# Mutating a minibinder against ATP phosphoribosyltransferase

A leucine on one strand of ATP phosphoribosyltransferase, from Gammaproteobacteria, lies against the first helix of a 68-residue minibinder. The enzyme is our target, and the two-helix minibinder is the design we mutate.

Target sequence: MIKKIVSRINSVIEASDSKYIMFNADSKDIESLVDLLPAAESPTVIPLANKNKVAIHSVCKEEIFWETIEALKFQGASSILVLPIEKLAH

Starting binder: SAELREQLANAKENLKDYKESLAQAEREARENGGDDPEIQATIALLRASISITTRAIRYLERQIAAAS

A model of the two together, with the target as the first chain:
């Protein structure tokens, strides 16, 4: 009972702090780009029609600063979006 | 608000790319017998990505409207 209540509270806290990031990249750059993401949880790699390209979606449990955005661009990421994850729920 | 409009443009471009990729993956599934689990996983990921990106577009449009 108590563990269930604590787990529920922790889920709300994590959701309120988390960011959803999405961007496109060359498939060869996946590992280097994922390494730049702060506190990323299980990044999702999505194949695109161009076989050399992927989309990368990730939940990051920390704030994503402009320096991180610029580093992602330098490593080849494009079409970068960062959104509060609670605004994408439901 | 230039930042919000840039994000909206990026989201719309991403949505277009996902829809094109989904159409191609669905065609490949039909041409290859439909049973390849990698193609089916790709289709599922693309459908989820379209759903998330559609929600992102709605959010960004609301933010732009609120700022005007």
């Amino acid at each position: 009972m108590i563990k269930k209540i604590v787990s529920r509270i922790n889920s709300v806290i994590e959701a309120s702090d988390s960011k959803y990031i999405m961007f496109n990249a060359d498939s060869k750059d996946i590992e280097s780009l994922v390494d730049l993401l702060p506190a990323a949880e299980s990044p999702t790699v999505i194949p695109l029609a161009n076989k050399n390209k992927v989309a990368i979606h990730s939940v990051c449990k920390e704030e994503i600063f402009w320096e991180t955005i610029e580093a992602l661009k330098f490593q080849g990421a494009s079409s970068i979006l960062v959104l509060p994850i609670e605004k994408l729920a439901h | 608000s230039a930042e919000l409009r840039e994000q909206l443009a990026n989201a719309k471009e991403n949505l277009k790319d996902y829809k094109e990729s989904l159409a191609q993956a669905e065609r490949e599934a039909r041409e290859n017998g439909g049973d390849d689990p990698e193609i089916q996983a790709t289709i599922a990921l693309l459908r989820a990505s379209i759903s998330i990106t559609t929600r992102a577009i709605r959010y960004l449009e609301r933010q732009i409207a609120a700022a005007s």

That leucine is target L81, and binder Q7, N10 and A11 gather around it. Farther along helix 1, binder Y18 hydrogen-bonds to target H57, while helix 2 meets target residues including Y20, I46 and L83. Every structure and outcome here comes from a model's prediction, not from an experiment.

Each trial mutates the parent, meaning the best design so far, and is judged against it.

## Trial 1: N14L

Binder N14, on helix 1, hydrogen-bonds to the backbone of target S79. Leucine is similar in size but nonpolar.

Predicted binding after N14L is stronger, and the variant becomes the parent. The leucine nestles against target M22, F23, S79 and L81, and binder Y18 now meets target M22. Covering this largely hydrophobic patch probably outweighs the losses, which include the hydrogen bond and a salt bridge from binder E28 to target K51.

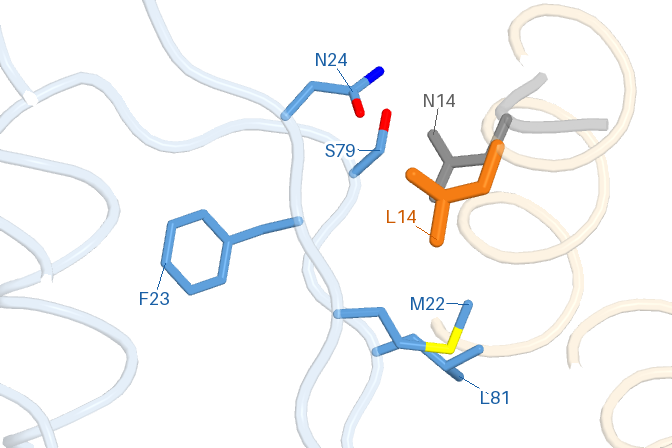
N14L, with the old side chain in gray, the new one in orange, and target M22, F23, N24, S79 and L81 in blue. Here and below, any dashes link polar atoms that lie close in one sampled model; the text follows the consensus of the predictions, so the two can differ.

## Trial 2: E20V, A48L, S49V and A56V

Binder E20 grazes target A49, and binder A48 has no steady partner. Binder S49 brushes target I46 and H57, while binder A56 rests on target L83.

When it comes to these mutations together, predicted binding gets far worse, and the parent stays. The new V49 presses against target I46 and H57, and the other mutated positions keep their roles, but binder Q7, A11 and L14 lose contacts with target L81 or V82. Extra bulk on helix 2 may displace helix 1, though no single mutation can be blamed.

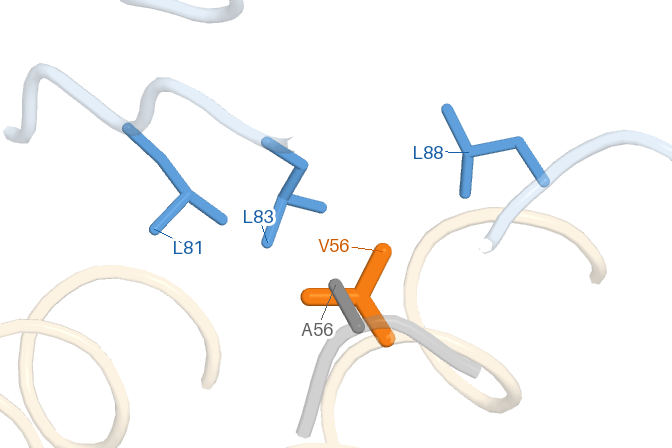
A56V beside target L81, L83 and L88.

## Trial 3: A29N

Binder A29, on helix 1, makes no lasting contact with the target. Asparagine adds a polar amide.

The modelled affinity of the A29N variant comes out about even with the parent's, so the mutation is dropped. The asparagine finds no partner either, which probably explains why little changes.

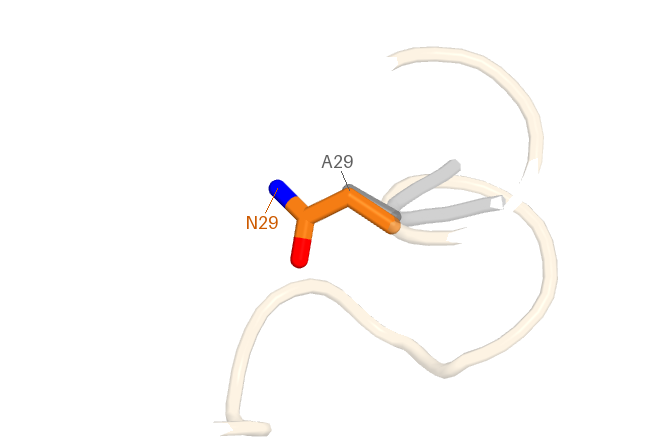
A29N, with no target residue near enough to draw.

## Trial 4: E3W

Binder E3 sits near the start of helix 1, without a steady target contact. Tryptophan replaces its charge with a broad aromatic surface.

With E3W present, the binder's hold is expected to tighten, and the mutation is carried forward. The tryptophan lies against target W66 and I69, both helical residues. It likely helps by extending the interface onto nonpolar surface that glutamate leaves unused. Binder Q7 also gains a hydrogen bond to the backbone of target I80.

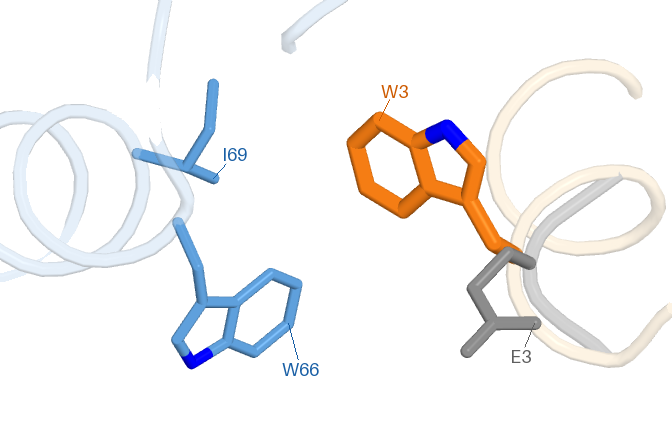
E3W beside target W66 and I69.

## Trial 5: S49P

Binder S49, within helix 2, lightly touches target I46 and H57. Here it becomes proline.

The prediction marks S49P as a far worse binder, and it is discarded. Proline sits against both target residues, but binder L45 leaves target I46 and binder Q7 loses its bond to target I80. Proline may distort the helix. Valine here also belongs to a much poorer variant, so crowding is another possibility.

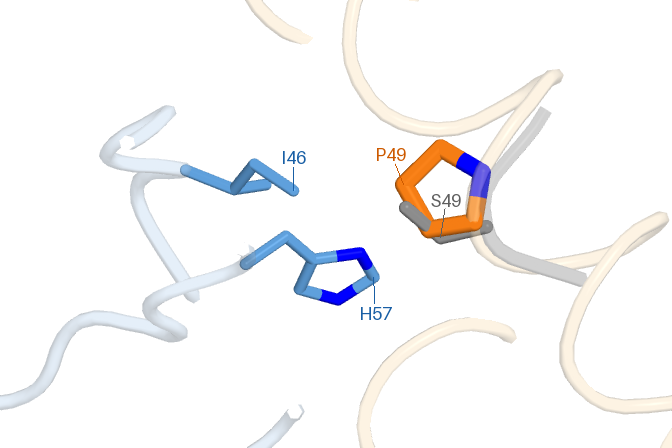
S49P beside target I46 and H57.

## Trial 6: D35T

Binder D35 lies in the loop between the helices, with no stable target contact. Threonine removes its negative charge.

In the D35T variant, predicted recognition of the target is essentially intact, and the parent is retained. Threonine also stays off the target, suggesting that this side chain matters little to the interface.

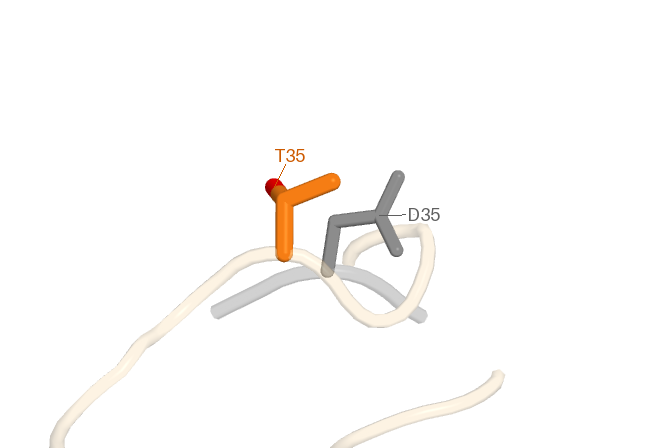
D35T, with no target residue close enough to show.

## Trial 7: Q24A

Binder Q24, on helix 1, leans on A49 in a target loop. Alanine trims it to a methyl group.

Computed binding after Q24A is about the same, so the parent keeps glutamine. Alanine only skims target A49, which implies that the original contact contributes little.

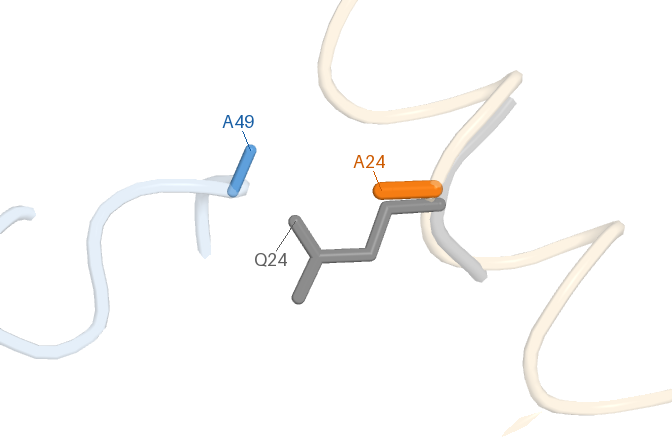
Q24A beside target A49.

## Trial 8: E61Q

Binder E61, late in helix 2, has no regular partner on the target. Glutamine keeps its shape without the charge.

As for E61Q, predicted binding stays roughly where it is, and the mutation is not kept. Glutamine makes no steady contact either. Binder W3 slips off target I69, at no apparent cost.

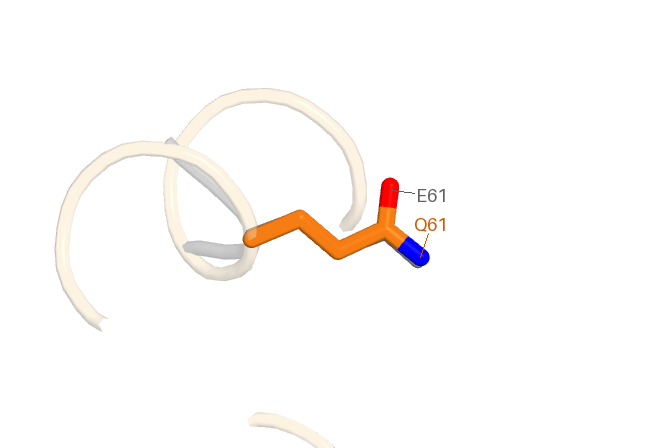
E61Q, with no target residue within drawing range.

## Trial 9: E6Q, Q7G, L14Q and E20Q

Binder E6 forms a salt bridge with target K73. Binder Q7 lies on target L81 and hydrogen-bonds to the flanking backbone at I80 and V82. Binder L14 covers the patch around target M22, and binder E20 grazes target A49.

Set against the parent, this variant's predicted affinity comes out far behind, and it is rejected. The salt bridge and the bonds from position 7 vanish, and binder W3 leaves target W66 and I69. The new Q14 bonds to the backbone of target S79 but gives up target F23 and L81. These losses plausibly add up, although their shares cannot be separated.

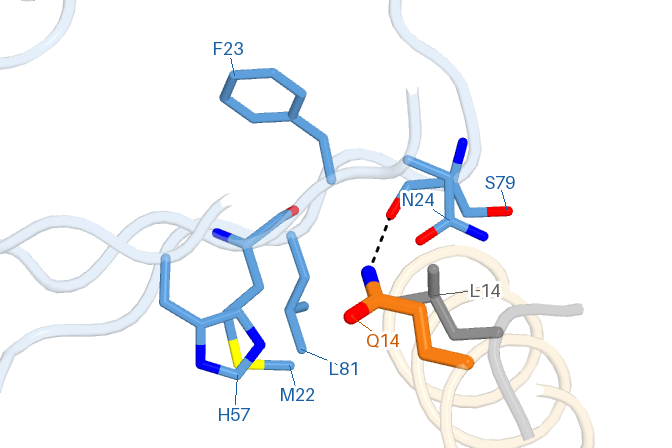
L14Q among target M22, F23, N24, H57, S79 and L81.

## Trial 10: Q24Y

Binder Q24, resting on target A49, now becomes a large aromatic residue.

With Q24Y in place, the binder's grip is expected to hold about steady, and the parent stands. Tyrosine rests on the same target alanine. Since small, amide and aromatic side chains fare alike, position 24 appears permissive.

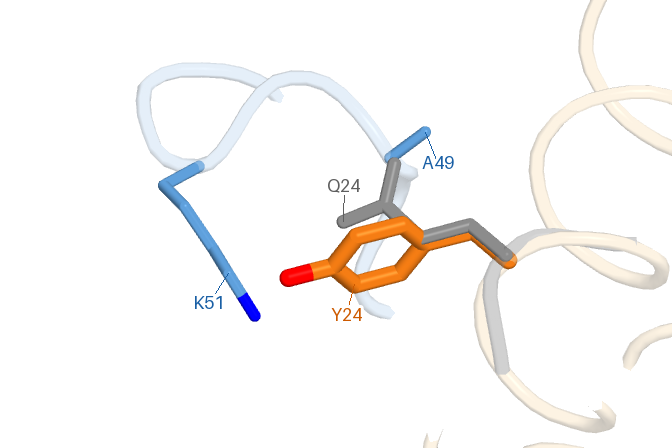
Q24Y beside target A49 and K51.

## Trial 11: S21I

Binder S21, on helix 1, fits against target L48 and A49 and hydrogen-bonds to the latter's backbone. Isoleucine offers more hydrophobic surface.

The model labels S21I a far worse binder, so serine stays. Isoleucine meets the same loop residues but loses the hydrogen bond. Binder L14 also parts from target F23, and binder Y18 from target L48. The loop seems to suit a small side chain with a hydroxyl group.

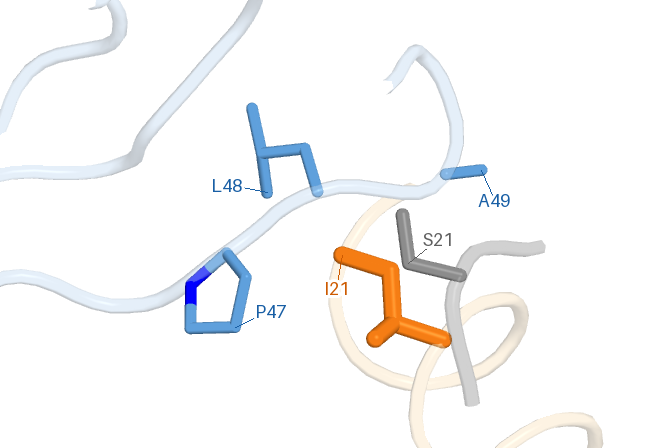
S21I beside target P47, L48 and A49.

## Trial 12: E20I, L45N, I52L and R55I

Binder E20 skims target A49. On helix 2, L45 contacts target T44 and I46, binder I52 contacts target Y20, M22 and L88, and binder R55 hydrogen-bonds to the backbone of target L88.

In this variant, predicted recognition of the target is better, and all four mutations enter the parent. The new I20 still only skims target A49, and binder N45 retains target I46. Binder L52 meets target Y20, M22 and L83, binder I55 reaches target I2, and binder Y59 gains target L88. Improved nonpolar packing may outweigh contacts lost by binder Y18 and T42, but the credit belongs to the set.

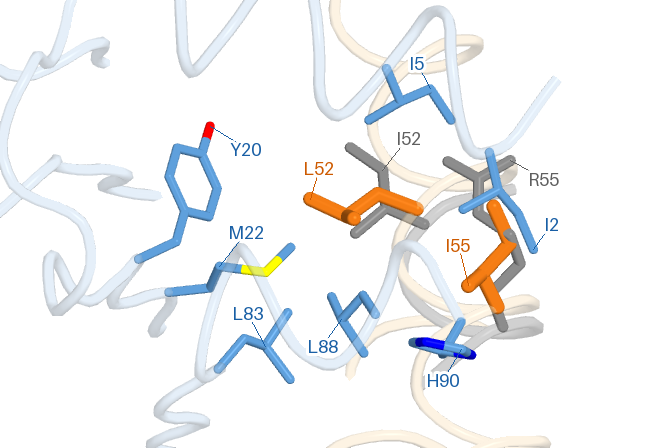
I52L and R55I among target I2, I5, Y20, M22, L83, L88 and H90.

## Trial 13: N10E, L52T, A56P and R62H

Binder N10 touches target S79 and I80, bonding to the latter's backbone. Binder L52 lies on target Y20, M22 and L83, binder A56 also meets target L83, and binder R62 brushes target H90.

When it comes to this combination, modelled binding gets far worse, and the parent is unchanged. The new E10 loses target I80, the new T52 loses target L83, and binder Q7 no longer bonds to the target backbone. Binder W3 also leaves target W66. Proline keeps alanine's contact but may bend helix 2, one of several possible causes.

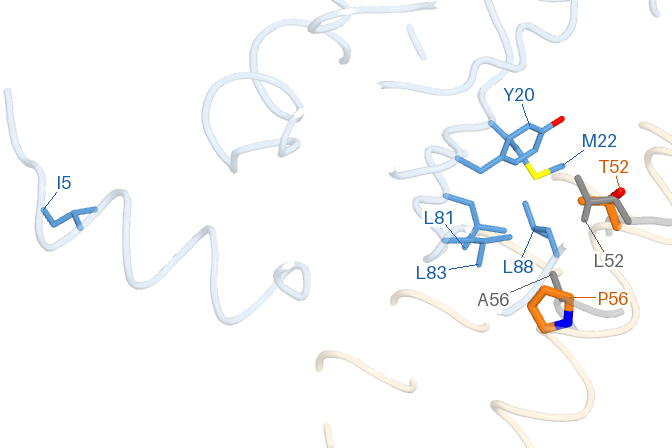
L52T and A56P among target I5, Y20, M22, L81, L83 and L88.

## Trial 14: L60K

Binder L60, on helix 2, makes only glancing contact with target L81. Lysine is longer and positively charged.

The computed affinity of L60K comes out about level with the parent's, so leucine remains. Lysine forms a hydrogen bond to the backbone of target V82. The cost of restraining and partly dehydrating this flexible side chain may cancel the benefit.

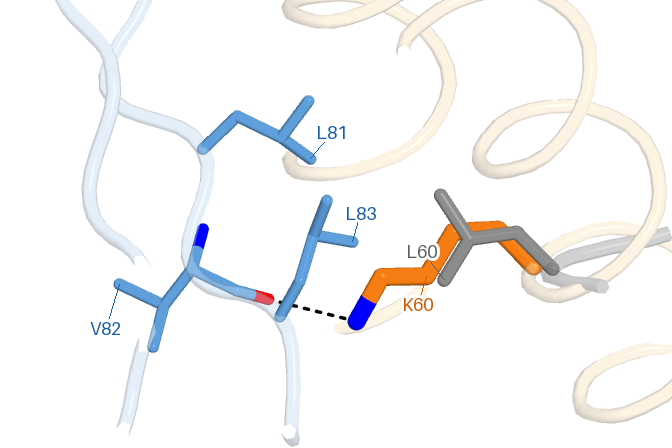
L60K beside target L81, V82 and L83.

## Trial 15: E13D

Binder E13, on helix 1, just reaches target S79. Aspartate carries the same charge on a shorter side chain.

Given E13D, the binder's hold is expected to stay much the same, and the mutation is left out. Aspartate touches target S79 just as lightly, consistent with a peripheral position.

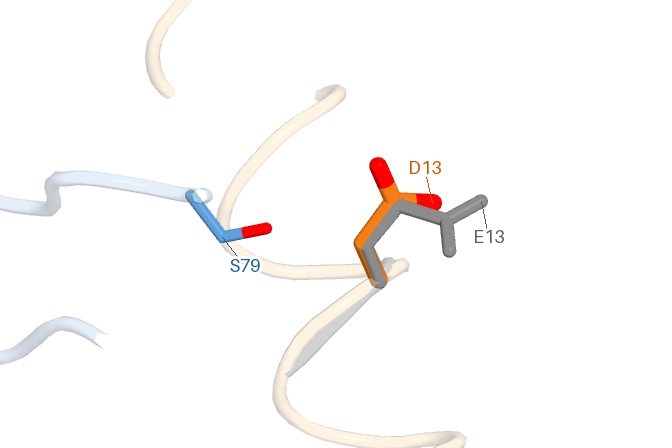
E13D beside target S79.

## Trial 16: Q7V

Binder Q7 lies across target L81 and hydrogen-bonds to the backbone of target I80 and V82. Valine is shorter, branched and hydrophobic.

The prediction rates Q7V a far worse binder, and glutamine is retained. Valine cannot form those bonds and scarcely reaches target L81. Binder W3 also loses target W66, and binder Y59 loses target P84. Glutamine's reach and amide probably anchor helix 1, which also fits the poor showing of the variant containing Q7G.

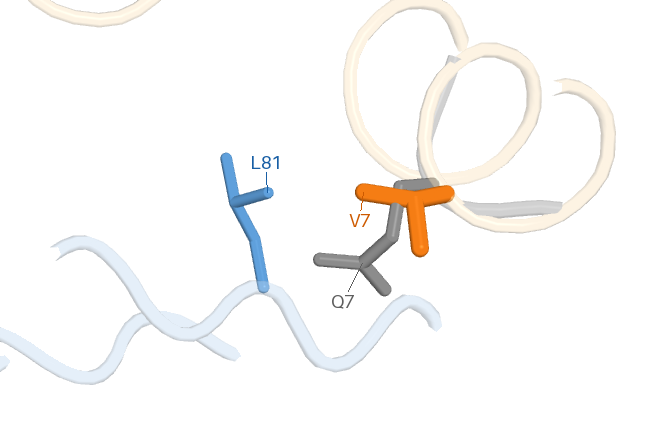
Q7V beside target L81, with the old binder laid onto the new pose.

## Trial 17: S51K

Binder S51, on helix 2, has no persistent target contact. Lysine adds length and charge.

In the S51K variant, modelled recognition is about unchanged, and the parent carries on. Lysine gains no steady partner, probably remaining exposed to solvent.

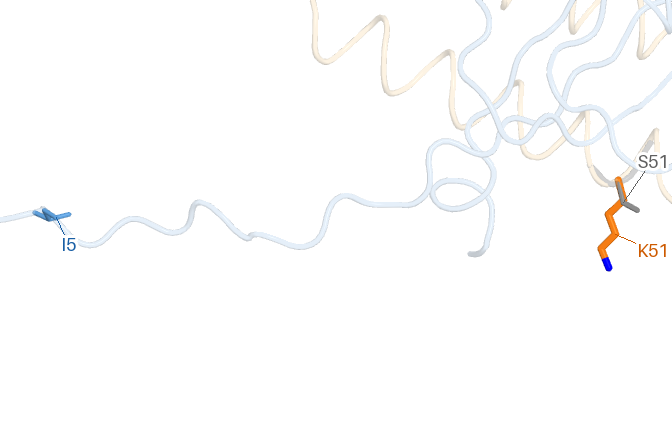
S51K near target I5.

## Trial 18: T53Y

Binder T53, on helix 2, grazes target M22. Tyrosine introduces an aromatic ring.

Predicted binding after T53Y is far weaker, so threonine stays. The ring settles on target M22 and L81, exactly the residues that binder L14 now loses, and binder Q7 drops its bond to target I80. Tyrosine appears to compete for space that is already well filled.

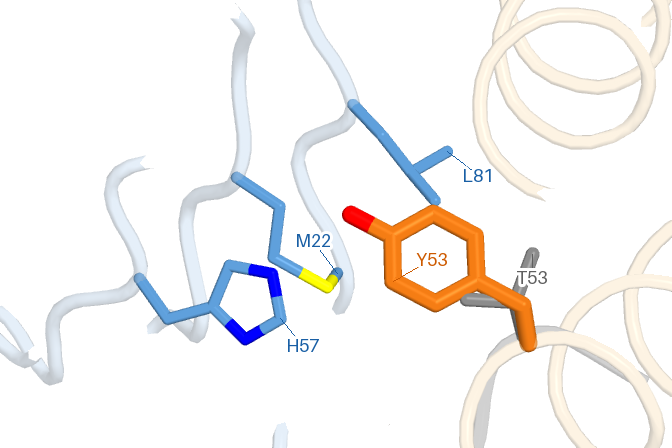
T53Y beside target M22, H57 and L81.

## The final design

The best design is the variant from trial 12, carrying E3W, N14L, E20I, L45N, I52L and R55I. It is predicted to bind far better than the start, and its interface is modelled with confidence.

Final binder: SAWLREQLANAKELLKDYKISLAQAEREARENGGDDPEIQATIANLRASISLTTIAIRYLERQIAAAS

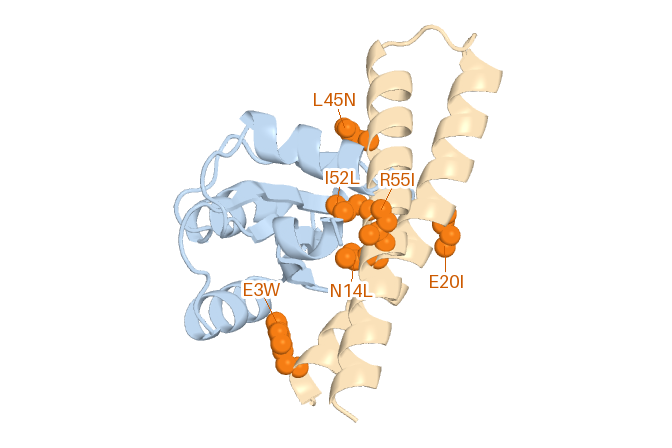
The final complex, with the target in pale blue, the binder in pale orange, and side chains that differ from the start as orange spheres.

## What this target wants from a binder

On helix 1, the predictions favor tryptophan at position 3 against target W66, and leucine at 14 over target M22, F23 and L81. They also favor keeping polar side chains that bond to the target backbone, especially glutamine at 7 and serine at 21. Binder E6, N10, D17 and Y18 add polar contacts whose individual worth is untested.

On helix 2, the favored design sets L52, I55, A56 and Y59 against a largely nonpolar surface that includes target I2, Y20, M22, L83 and L88. The evidence for binder L52 and I55 comes only from grouped mutations.

The predictions argue against proline within helix 2, a bulky ring at 53, and trading the hydrogen bonds at 7 or 21 for hydrophobic surface. Binder positions 13, 24, 29, 35, 51, 60 and 61 tolerate the mutations tried, without predicted gain. A new contact appears most useful when it covers free target surface and leaves the existing anchors in place.